A tryptophan on a β-strand of coenzyme PQQ synthesis protein D (PqqD) lay within the site covered by a 126-residue nanobody, with a helical surface beside it. All structures and binding outcomes reported here were computed, not measured.

Target sequence: MTVKLRKGIAVTTTEYGGVLLDEKDGSYWQLNDTSIIVVETLAAGQTPEAAVERIVAEFDVERAEAEADVAQLTQQLVEAKILRP

Starting nanobody: EVQLVESGGGLVQPGGSLRLSCAASGRTFSILAMAWYRQAPGKGRELVAGILINIGTAYADSVKGRFTISRDNAKNTLYLQMNSLRPEDTAVYYCAAIDLPSDSLDKSNEDNYAYWGQGTLVTVSS

The predicted pose of the binder on its target:
């Protein structure tokens, strides 16, 4: 199952980290290091499992913990309508 | 519904530090975003800092590098660490929250916030 960013929401990566932008009004949020991985991966049409692989490869975290964190974050983003099926 | 109660305000000298807390109770799992607003005497309320779920933050330009917003979901508490305080930071500080579902991520639109605390006074003066 794949998701995508809600229309009018963009994500980009800068040298200072990830940014989530609301294109309607130019407002933005600075994302933390693991959240940018999840949002970028899902917005590119990839799976939550792909996000888990990236997190486990880049951070010192147990796979089961990463799986739980990614699943919870994905659900929160869908409920918030930041991501949509 | 959600109730928000701020604490931690007080009198501090310029250059000093304070940490504000906002205790949330009720249906806190439905909160999309939280923010600190402030209102100086005779002025309108302005956004100070916001936090989106637990993934993103934003700051007013006037406080960047001096203030840090954070959220402890286990304690249902929002924090604002204020360093290098200046007299112009003197204000009543309010905690506010956007409830799910919400169509807007605009942290600067006060109408998006369903819940507000009563405020805590911060005075920066010699």
């Amino acid at each position: 199952m794949t998701v995508k960013l809600r229309k009018g929401i963009a994500v980009t990566t800068t040298e200072y980290g990830g940014v989530l932008l609301d294109e309607k009004d130019g407002s933005y949020w600075q994302l933390n290091d693991t959240s940018i991985i999840v949002v970028e991966t899902l917005a590119a049409g990839q799976t939550p499992e792909a996000a888990v692989e990236r997190i486990v490869a880049e951070f010192d975290v147990e796979r089961a913990e990463a799986e739980a964190d990614v699943a919870q974050l994905t659900q929160q983003l869908v409920e918030a309508k930041i991501l949509r099926p | 519904e959600v109730q928000l109660v701020e604490s931690g305000g007080g009198l501090v000298q310029p250059g000093g530090s304070l940490r504000l807390s906002c205790a949330a109770s009720g249906r806190t799992f439905s909160i999309l975003a939280m923010a600190w607003y402030r209102q100086a005497p005779g002025k309108g309320r302005e956004l100070v800092a916001g936090i989106l779920i637990n993934i993103g933050t934003a700051y007013a330009d006037s406080v960047k590098g001096r203030f840090t917003i954070s959220r402890d979901n286990a304690k249902n508490t929002l924090y604002l660490q204020m360093n290098s305080l200046r007299p112009e930071d003197t204000a009543v500080y309010y905690c506010a929250a956007i409830d799910l579902p919400s169509d807007s991520l605009d942290k600067s639109n006060e109408d998006n916030y369903a819940y507000w605390g009563q405020g805590t006074l911060v005075t920066v003066s010699s």

Residues were numbered sequentially along each chain, not by an antibody scheme. In the starting model, the tryptophan, target W29, was contacted by binder A33 in CDR1, L52 in CDR2, and L105 and K107 in CDR3. Binder I55 and T57 paired through their backbones with target N32 and Q30, while binder L32, I53 and L100 rested on the helix bearing target Q76 and A80. Each design was made from, and compared with, the best one up to that point, called the baseline.

The CDR1 substitution L32F left predicted binding about the same and was not kept. Leucine had rested on target A80, and phenylalanine reached I82 as well. CDR3 contacts also shifted: P101 met target K81, L105 moved from target I82 to I9, and S102 replaced D103 in a backbone hydrogen bond to target R6. The ring appeared to redistribute contacts without a net benefit.

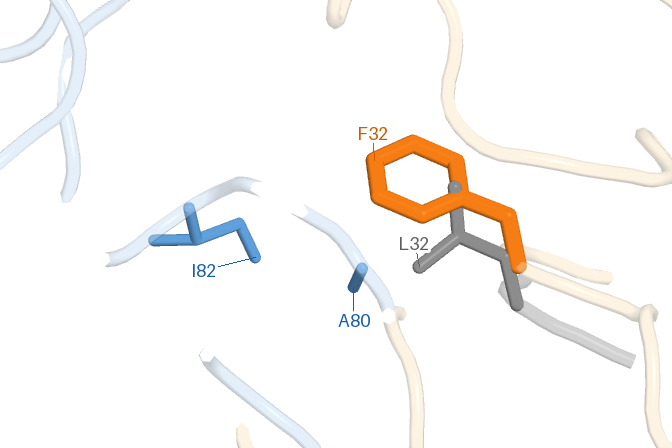
Binder L32F beside target A80 and I82, with the old side chain in gray, the new one in orange and target residues in blue. Throughout, dashed lines are the polar contacts of just the one model drawn; the text follows the consensus of the predictions, so the two can differ.

G56Y, in CDR2, gave a far poorer predicted binder. The glycine had only grazed target W29, Q30 and L31, and the tyrosine variant could not be placed reliably on the target. Position 56 lay between the two binder residues paired with the target backbone, where there was probably little room for an aromatic ring.

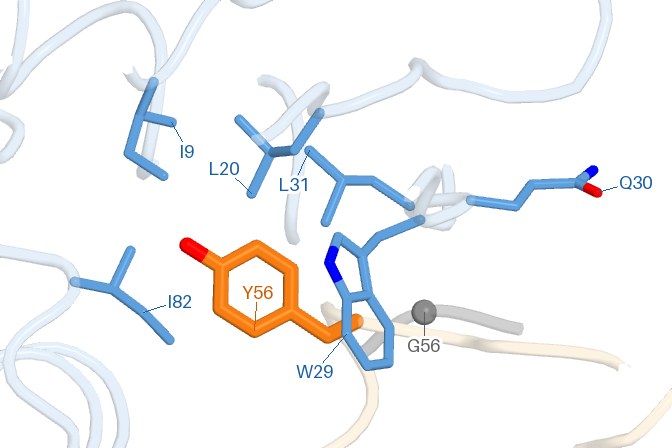
Binder G56Y with target I9, L20, W29, Q30, L31 and I82.

With L52W in CDR2, the nanobody became a much poorer predicted binder. Leucine had fitted against target W29 and I82, whereas the variant yielded no dependable model of the complex. Tryptophan is also hydrophobic, but its broad, rigid rings may have been too large for the space between those residues.

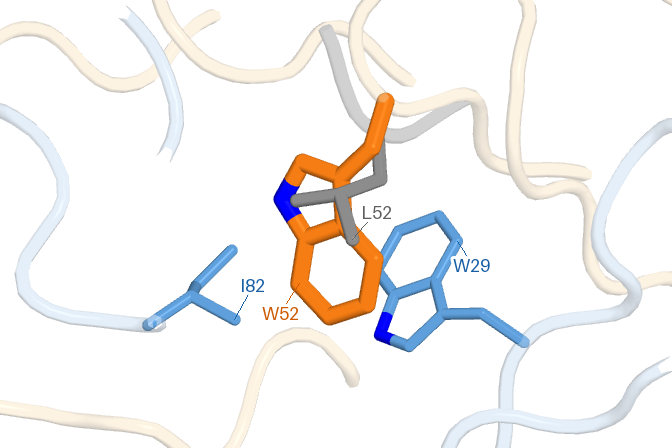
Binder L52W, overlaid on the earlier design's pose, with target W29 and I82.

T57Y, also in CDR2, produced neither a better nor a poorer predicted binder, and threonine stayed. The main-chain hydrogen bond with target Q30 persisted, and the tyrosine added packing against that residue. Elsewhere, binder D103 switched its backbone hydrogen bond from target R6 to K24, and binder L105 lost target I82. An interaction made through the backbone plausibly explained why two such different side chains served equally well.

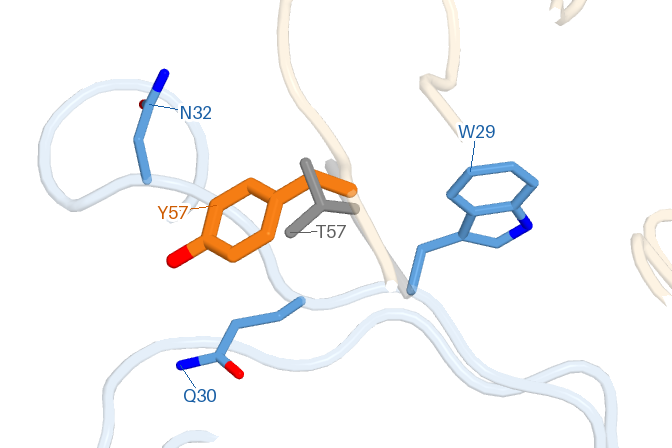
Binder T57Y with target W29, Q30 and N32.

The design carrying I51F in CDR2 was a far poorer predicted binder. Isoleucine had made only marginal contact with target W29, and no reliable binding arrangement emerged for phenylalanine. So faint a contact did not explain the loss, although the larger ring may have disturbed the nanobody's own packing at the base of the loop.

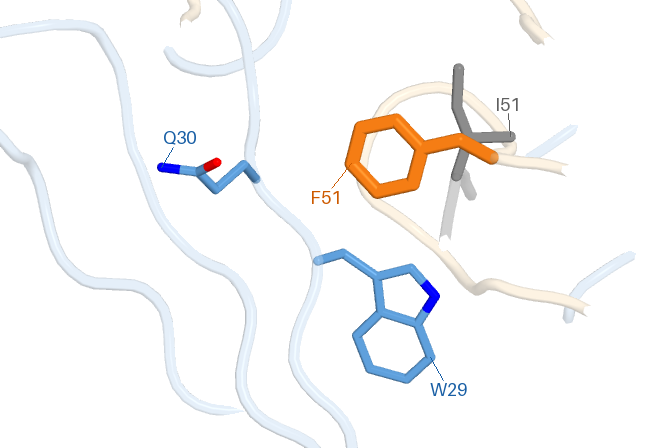
Binder I51F with target W29 and Q30.

K107P, in CDR3, gave a better predicted binder and became the baseline. Lysine had lain against target W29 and formed a hydrogen bond to the backbone of Y28. Proline gave up that bond but kept the packing. New contacts appeared between binder A58 and target W29 and between binder D106 and target S27, along with a backbone hydrogen bond linking binder S102 to target R6. Proline rings pack well on aromatic faces and restrict the backbone, and either property may have helped seat the loop.

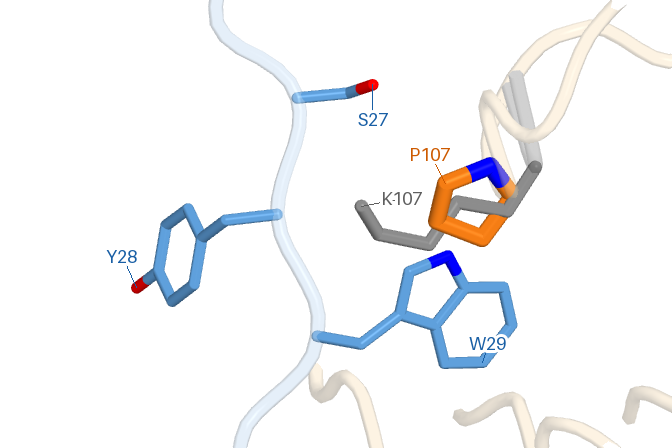
Binder K107P with target S27, Y28 and W29.

The CDR2 substitution L52V made a much poorer predicted binder than this new baseline. Leucine had spanned target W29 and I82, but the valine variant had no trustworthy placement. Valine is shorter and branches closer to the backbone, so it may have left the space underfilled. Together with L52W, this suggested that the position depended on size and shape as well as hydrophobicity.

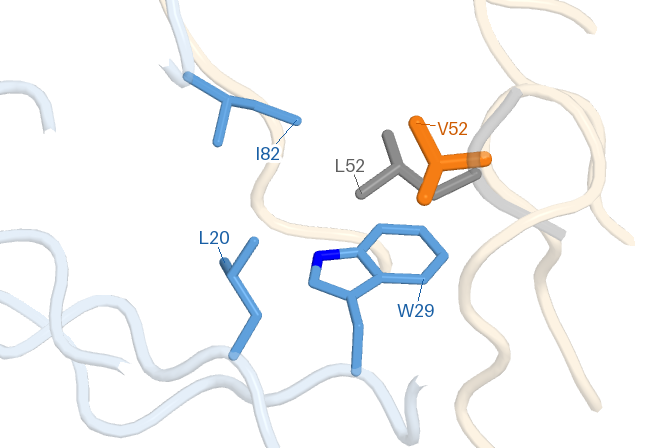
Binder L52V with target L20, W29 and I82.

Introducing A33I into CDR1 yielded a better predicted binder, and the substitution was carried forward with K107P. Both alanine and isoleucine touched target W29, and the only change elsewhere was loss of the backbone hydrogen bond between binder S102 and target R6. With no new partner involved, the gain probably came from the larger aliphatic side chain covering the tryptophan more fully.

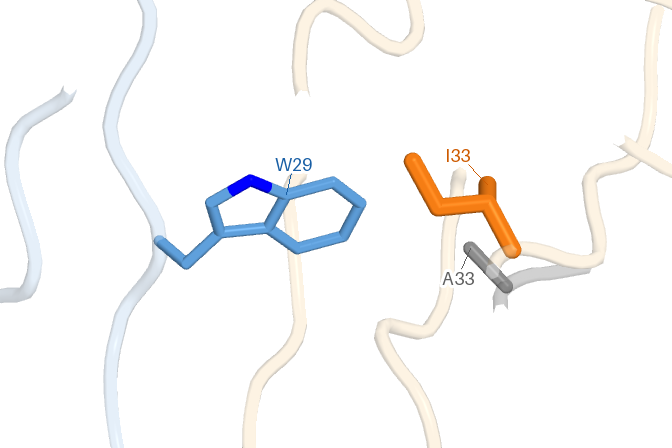
Binder A33I with target W29.

G56P, in CDR2, resulted in a far poorer predicted binder. Glycine had skirted target W29, Q30 and L31, and with proline the complex could no longer be modelled with confidence. Because tyrosine and proline both fared badly here, the loop may have needed the small size of glycine, its freedom of backbone angles, or both.

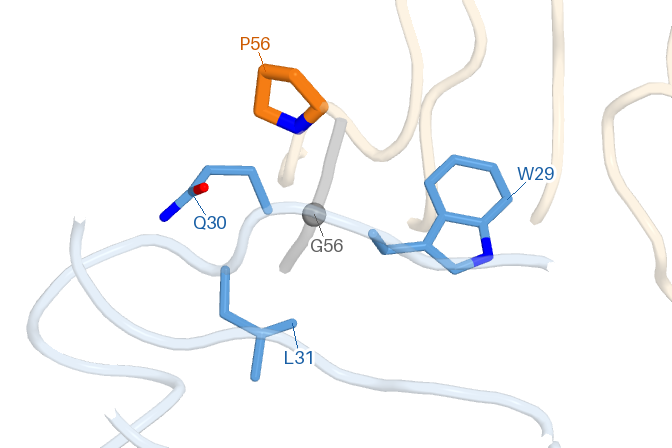
Binder G56P, overlaid on the earlier design's pose, with target W29, Q30 and L31.

L32F in CDR1, now alongside I33 and P107, gave a comparable predicted binder and was not adopted. Either side chain leaned on target A80. Binder P101 gained contacts with target A80 and K81, and binder K64 formed a hydrogen bond to target Y28, while binder L100 lost its contact with A80. In both backgrounds, therefore, the ring was accommodated without an evident advantage.

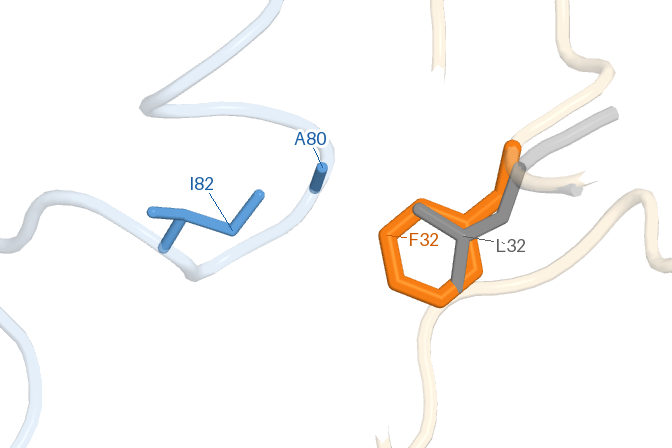
Binder L32F with target A80 and I82.

The CDR2 substitution I53T led to a poorer predicted binder. Isoleucine had packed against Q76 on the target helix, which threonine scarcely reached. Both residues are β-branched, so the loss most likely reflected the shorter reach and smaller nonpolar surface of threonine.

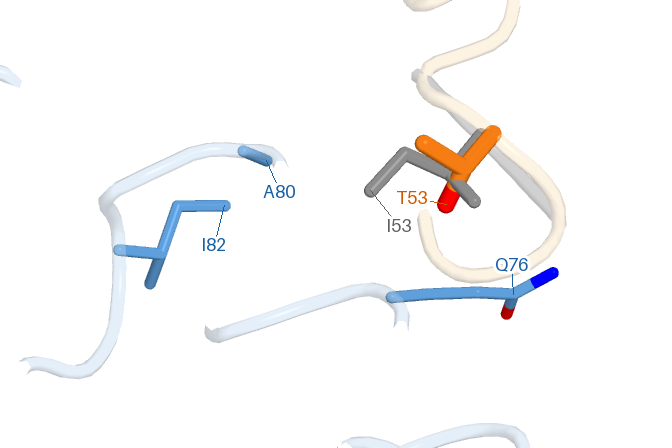
Binder I53T with target Q76, A80 and I82.

G50F, at the start of CDR2, made the design a far poorer predicted binder. Glycine had been just within reach of target W29, and the variant had no well-defined position on the target. Binder I33, L52, A58 and P107 already surrounded the tryptophan, so an added phenyl ring probably crowded that cluster.

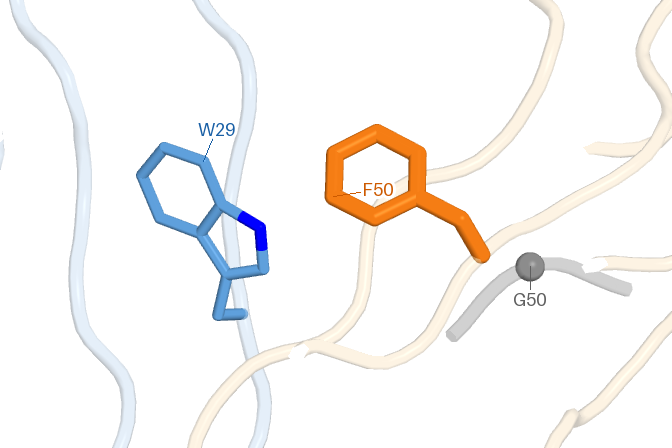
Binder G50F with target W29.

With I55N in CDR2, the result was a much poorer predicted binder. Isoleucine had nestled among target L31, S35 and L73 while its backbone paired with N32. No credible complex was obtained with asparagine. That residue could in principle make the same backbone bond, which pointed to the side chain: a polar amide was likely a bad match for a patch lined by leucines.

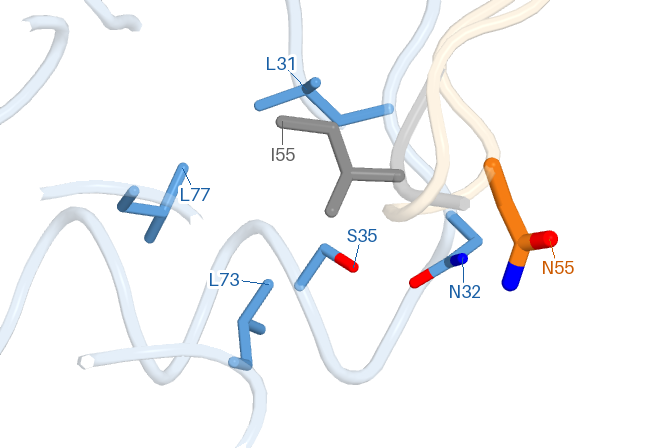
Binder I55N, overlaid on the earlier design's pose, with target L31, N32, S35, L73 and L77.

L100I, in CDR3, made no appreciable difference to predicted binding, and the baseline stood. Isoleucine preserved the contacts of leucine with target E79 and A80. Binder L32 lost its contact with target A80, and binder N54 its backbone hydrogen bond to target N32, at no apparent cost. This part of the helix seemed indifferent to where the side chain branched.

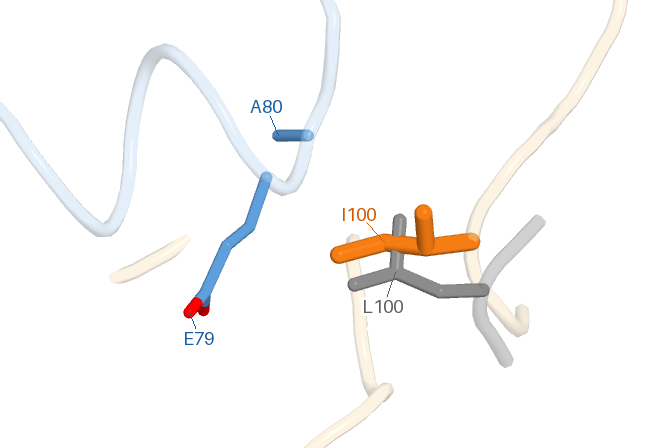
Binder L100I with target E79 and A80.

At the same position, L100Y gave an essentially equivalent predicted binder, so leucine was retained. Tyrosine stayed against target E79 but no longer packed against A80. The similar results for leucine, isoleucine and tyrosine suggested a permissive position, perhaps at the rim of the interface.

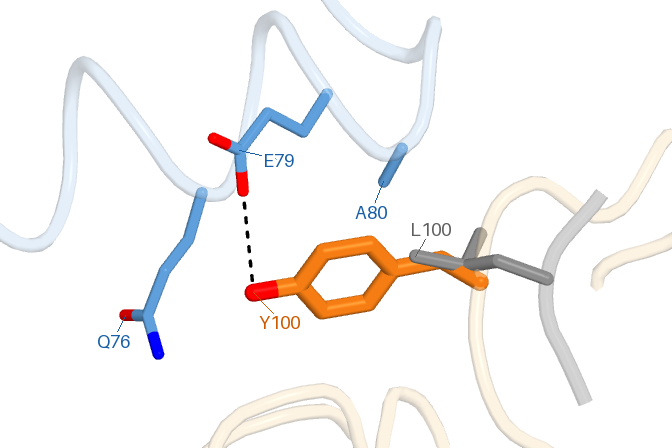
Binder L100Y with target Q76, E79 and A80.

The design with L105G in CDR3 was a far poorer predicted binder. The backbone hydrogen bond to target W29 gave way to one with target D25, and binder N54 lost its bond to target N32. Binder D106 no longer sat close to the like-charged target D25, but any relief was evidently insufficient. Removing the leucine side chain probably took away a hydrophobic support and let the more flexible loop slip along the strand.

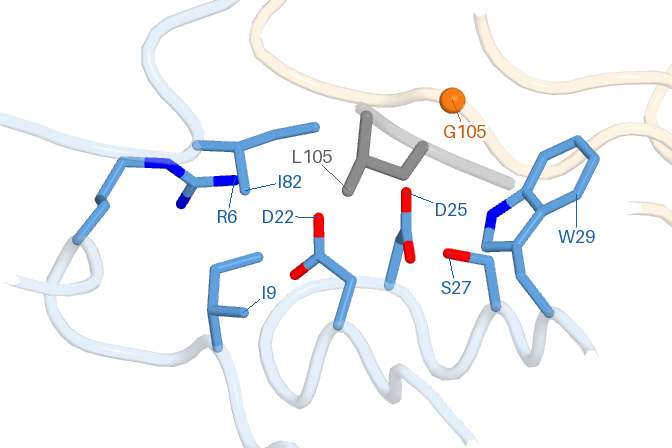
Binder L105G with target R6, I9, D22, D25, S27, W29 and I82.

P107F, in CDR3, produced a poorer predicted binder. Phenylalanine kept the contact with target W29 and added one with S27, so the contacts alone did not account for the decline. Proline had now outperformed both lysine and phenylalanine, consistent with a benefit from its compact shape or constrained backbone.

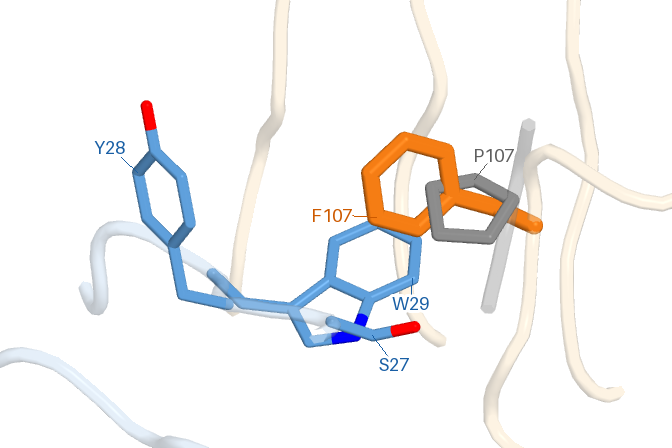
Binder P107F with target S27, Y28 and W29.

The CDR2 substitution I53R gave a better predicted binder and was kept. Arginine maintained the packing against target Q76 and added a salt bridge to E79, its long side chain offering both a hydrocarbon stem and a charged tip. Neighbouring binder N54 gained backbone hydrogen bonds to target S35 and Q76 and a hydrogen bond to Q72. Meanwhile, binder L52 lost its packing with target I82, and binder I55 with target L31 and S35. The gain may have come from the charge pair, the resettled loop, or both.

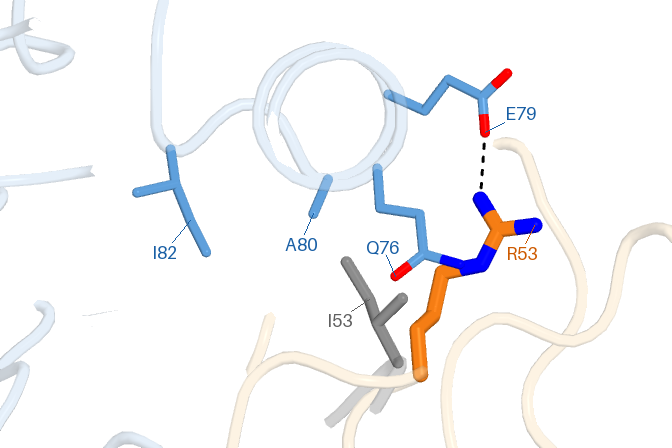
Binder I53R with target Q76, E79, A80 and I82.

The best design overall combined A33I, I53R and K107P. It was a far better predicted binder than the starting nanobody, and its interface was modelled with confidence.

Final nanobody: EVQLVESGGGLVQPGGSLRLSCAASGRTFSILIMAWYRQAPGKGRELVAGILRNIGTAYADSVKGRFTISRDNAKNTLYLQMNSLRPEDTAVYYCAAIDLPSDSLDPSNEDNYAYWGQGTLVTVSS

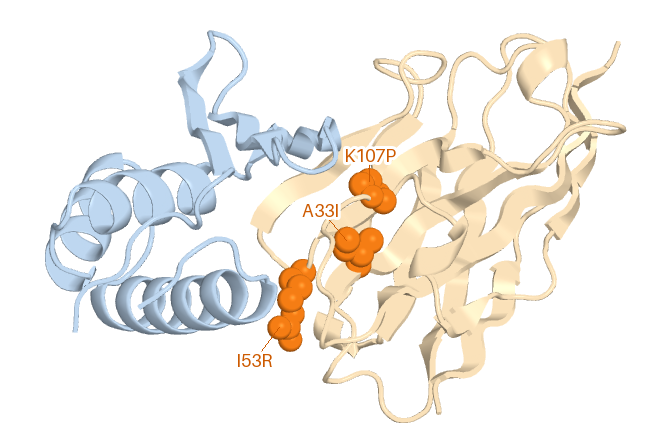
The whole final complex, with the target in pale blue, the binder in pale orange and the side chains that differ from the start as orange spheres.

Taken together, the predictions favored a close-fitting, nonpolar enclosure of target W29. On the binder, this meant isoleucine over alanine at 33, leucine over valine or tryptophan at 52, and proline over lysine or phenylalanine at 107, with A58 also touching the ring. Leucine was strongly preferred to glycine at 105, where in the final model it held a backbone hydrogen bond to target W29 and lay against I82.

Along the target strand and helices, the predictions favored a CDR2 that paired through binder 55 and 57 with the backbone of target N32 and Q30, with glycine between them. Position 55 did better with hydrophobic isoleucine, which ended up against target Q76 and L77, and position 53 with a long, positively charged side chain able to cover target Q76 and reach E79. Binder positions 32, 57 and 100 tolerated the alternatives tested but gained nothing from them. The changes to avoid were aromatic bulk at 50, 51, 52, 56 or 107, proline at 56, a polar amide at 55, and shorter side chains at 52, 53 or 105.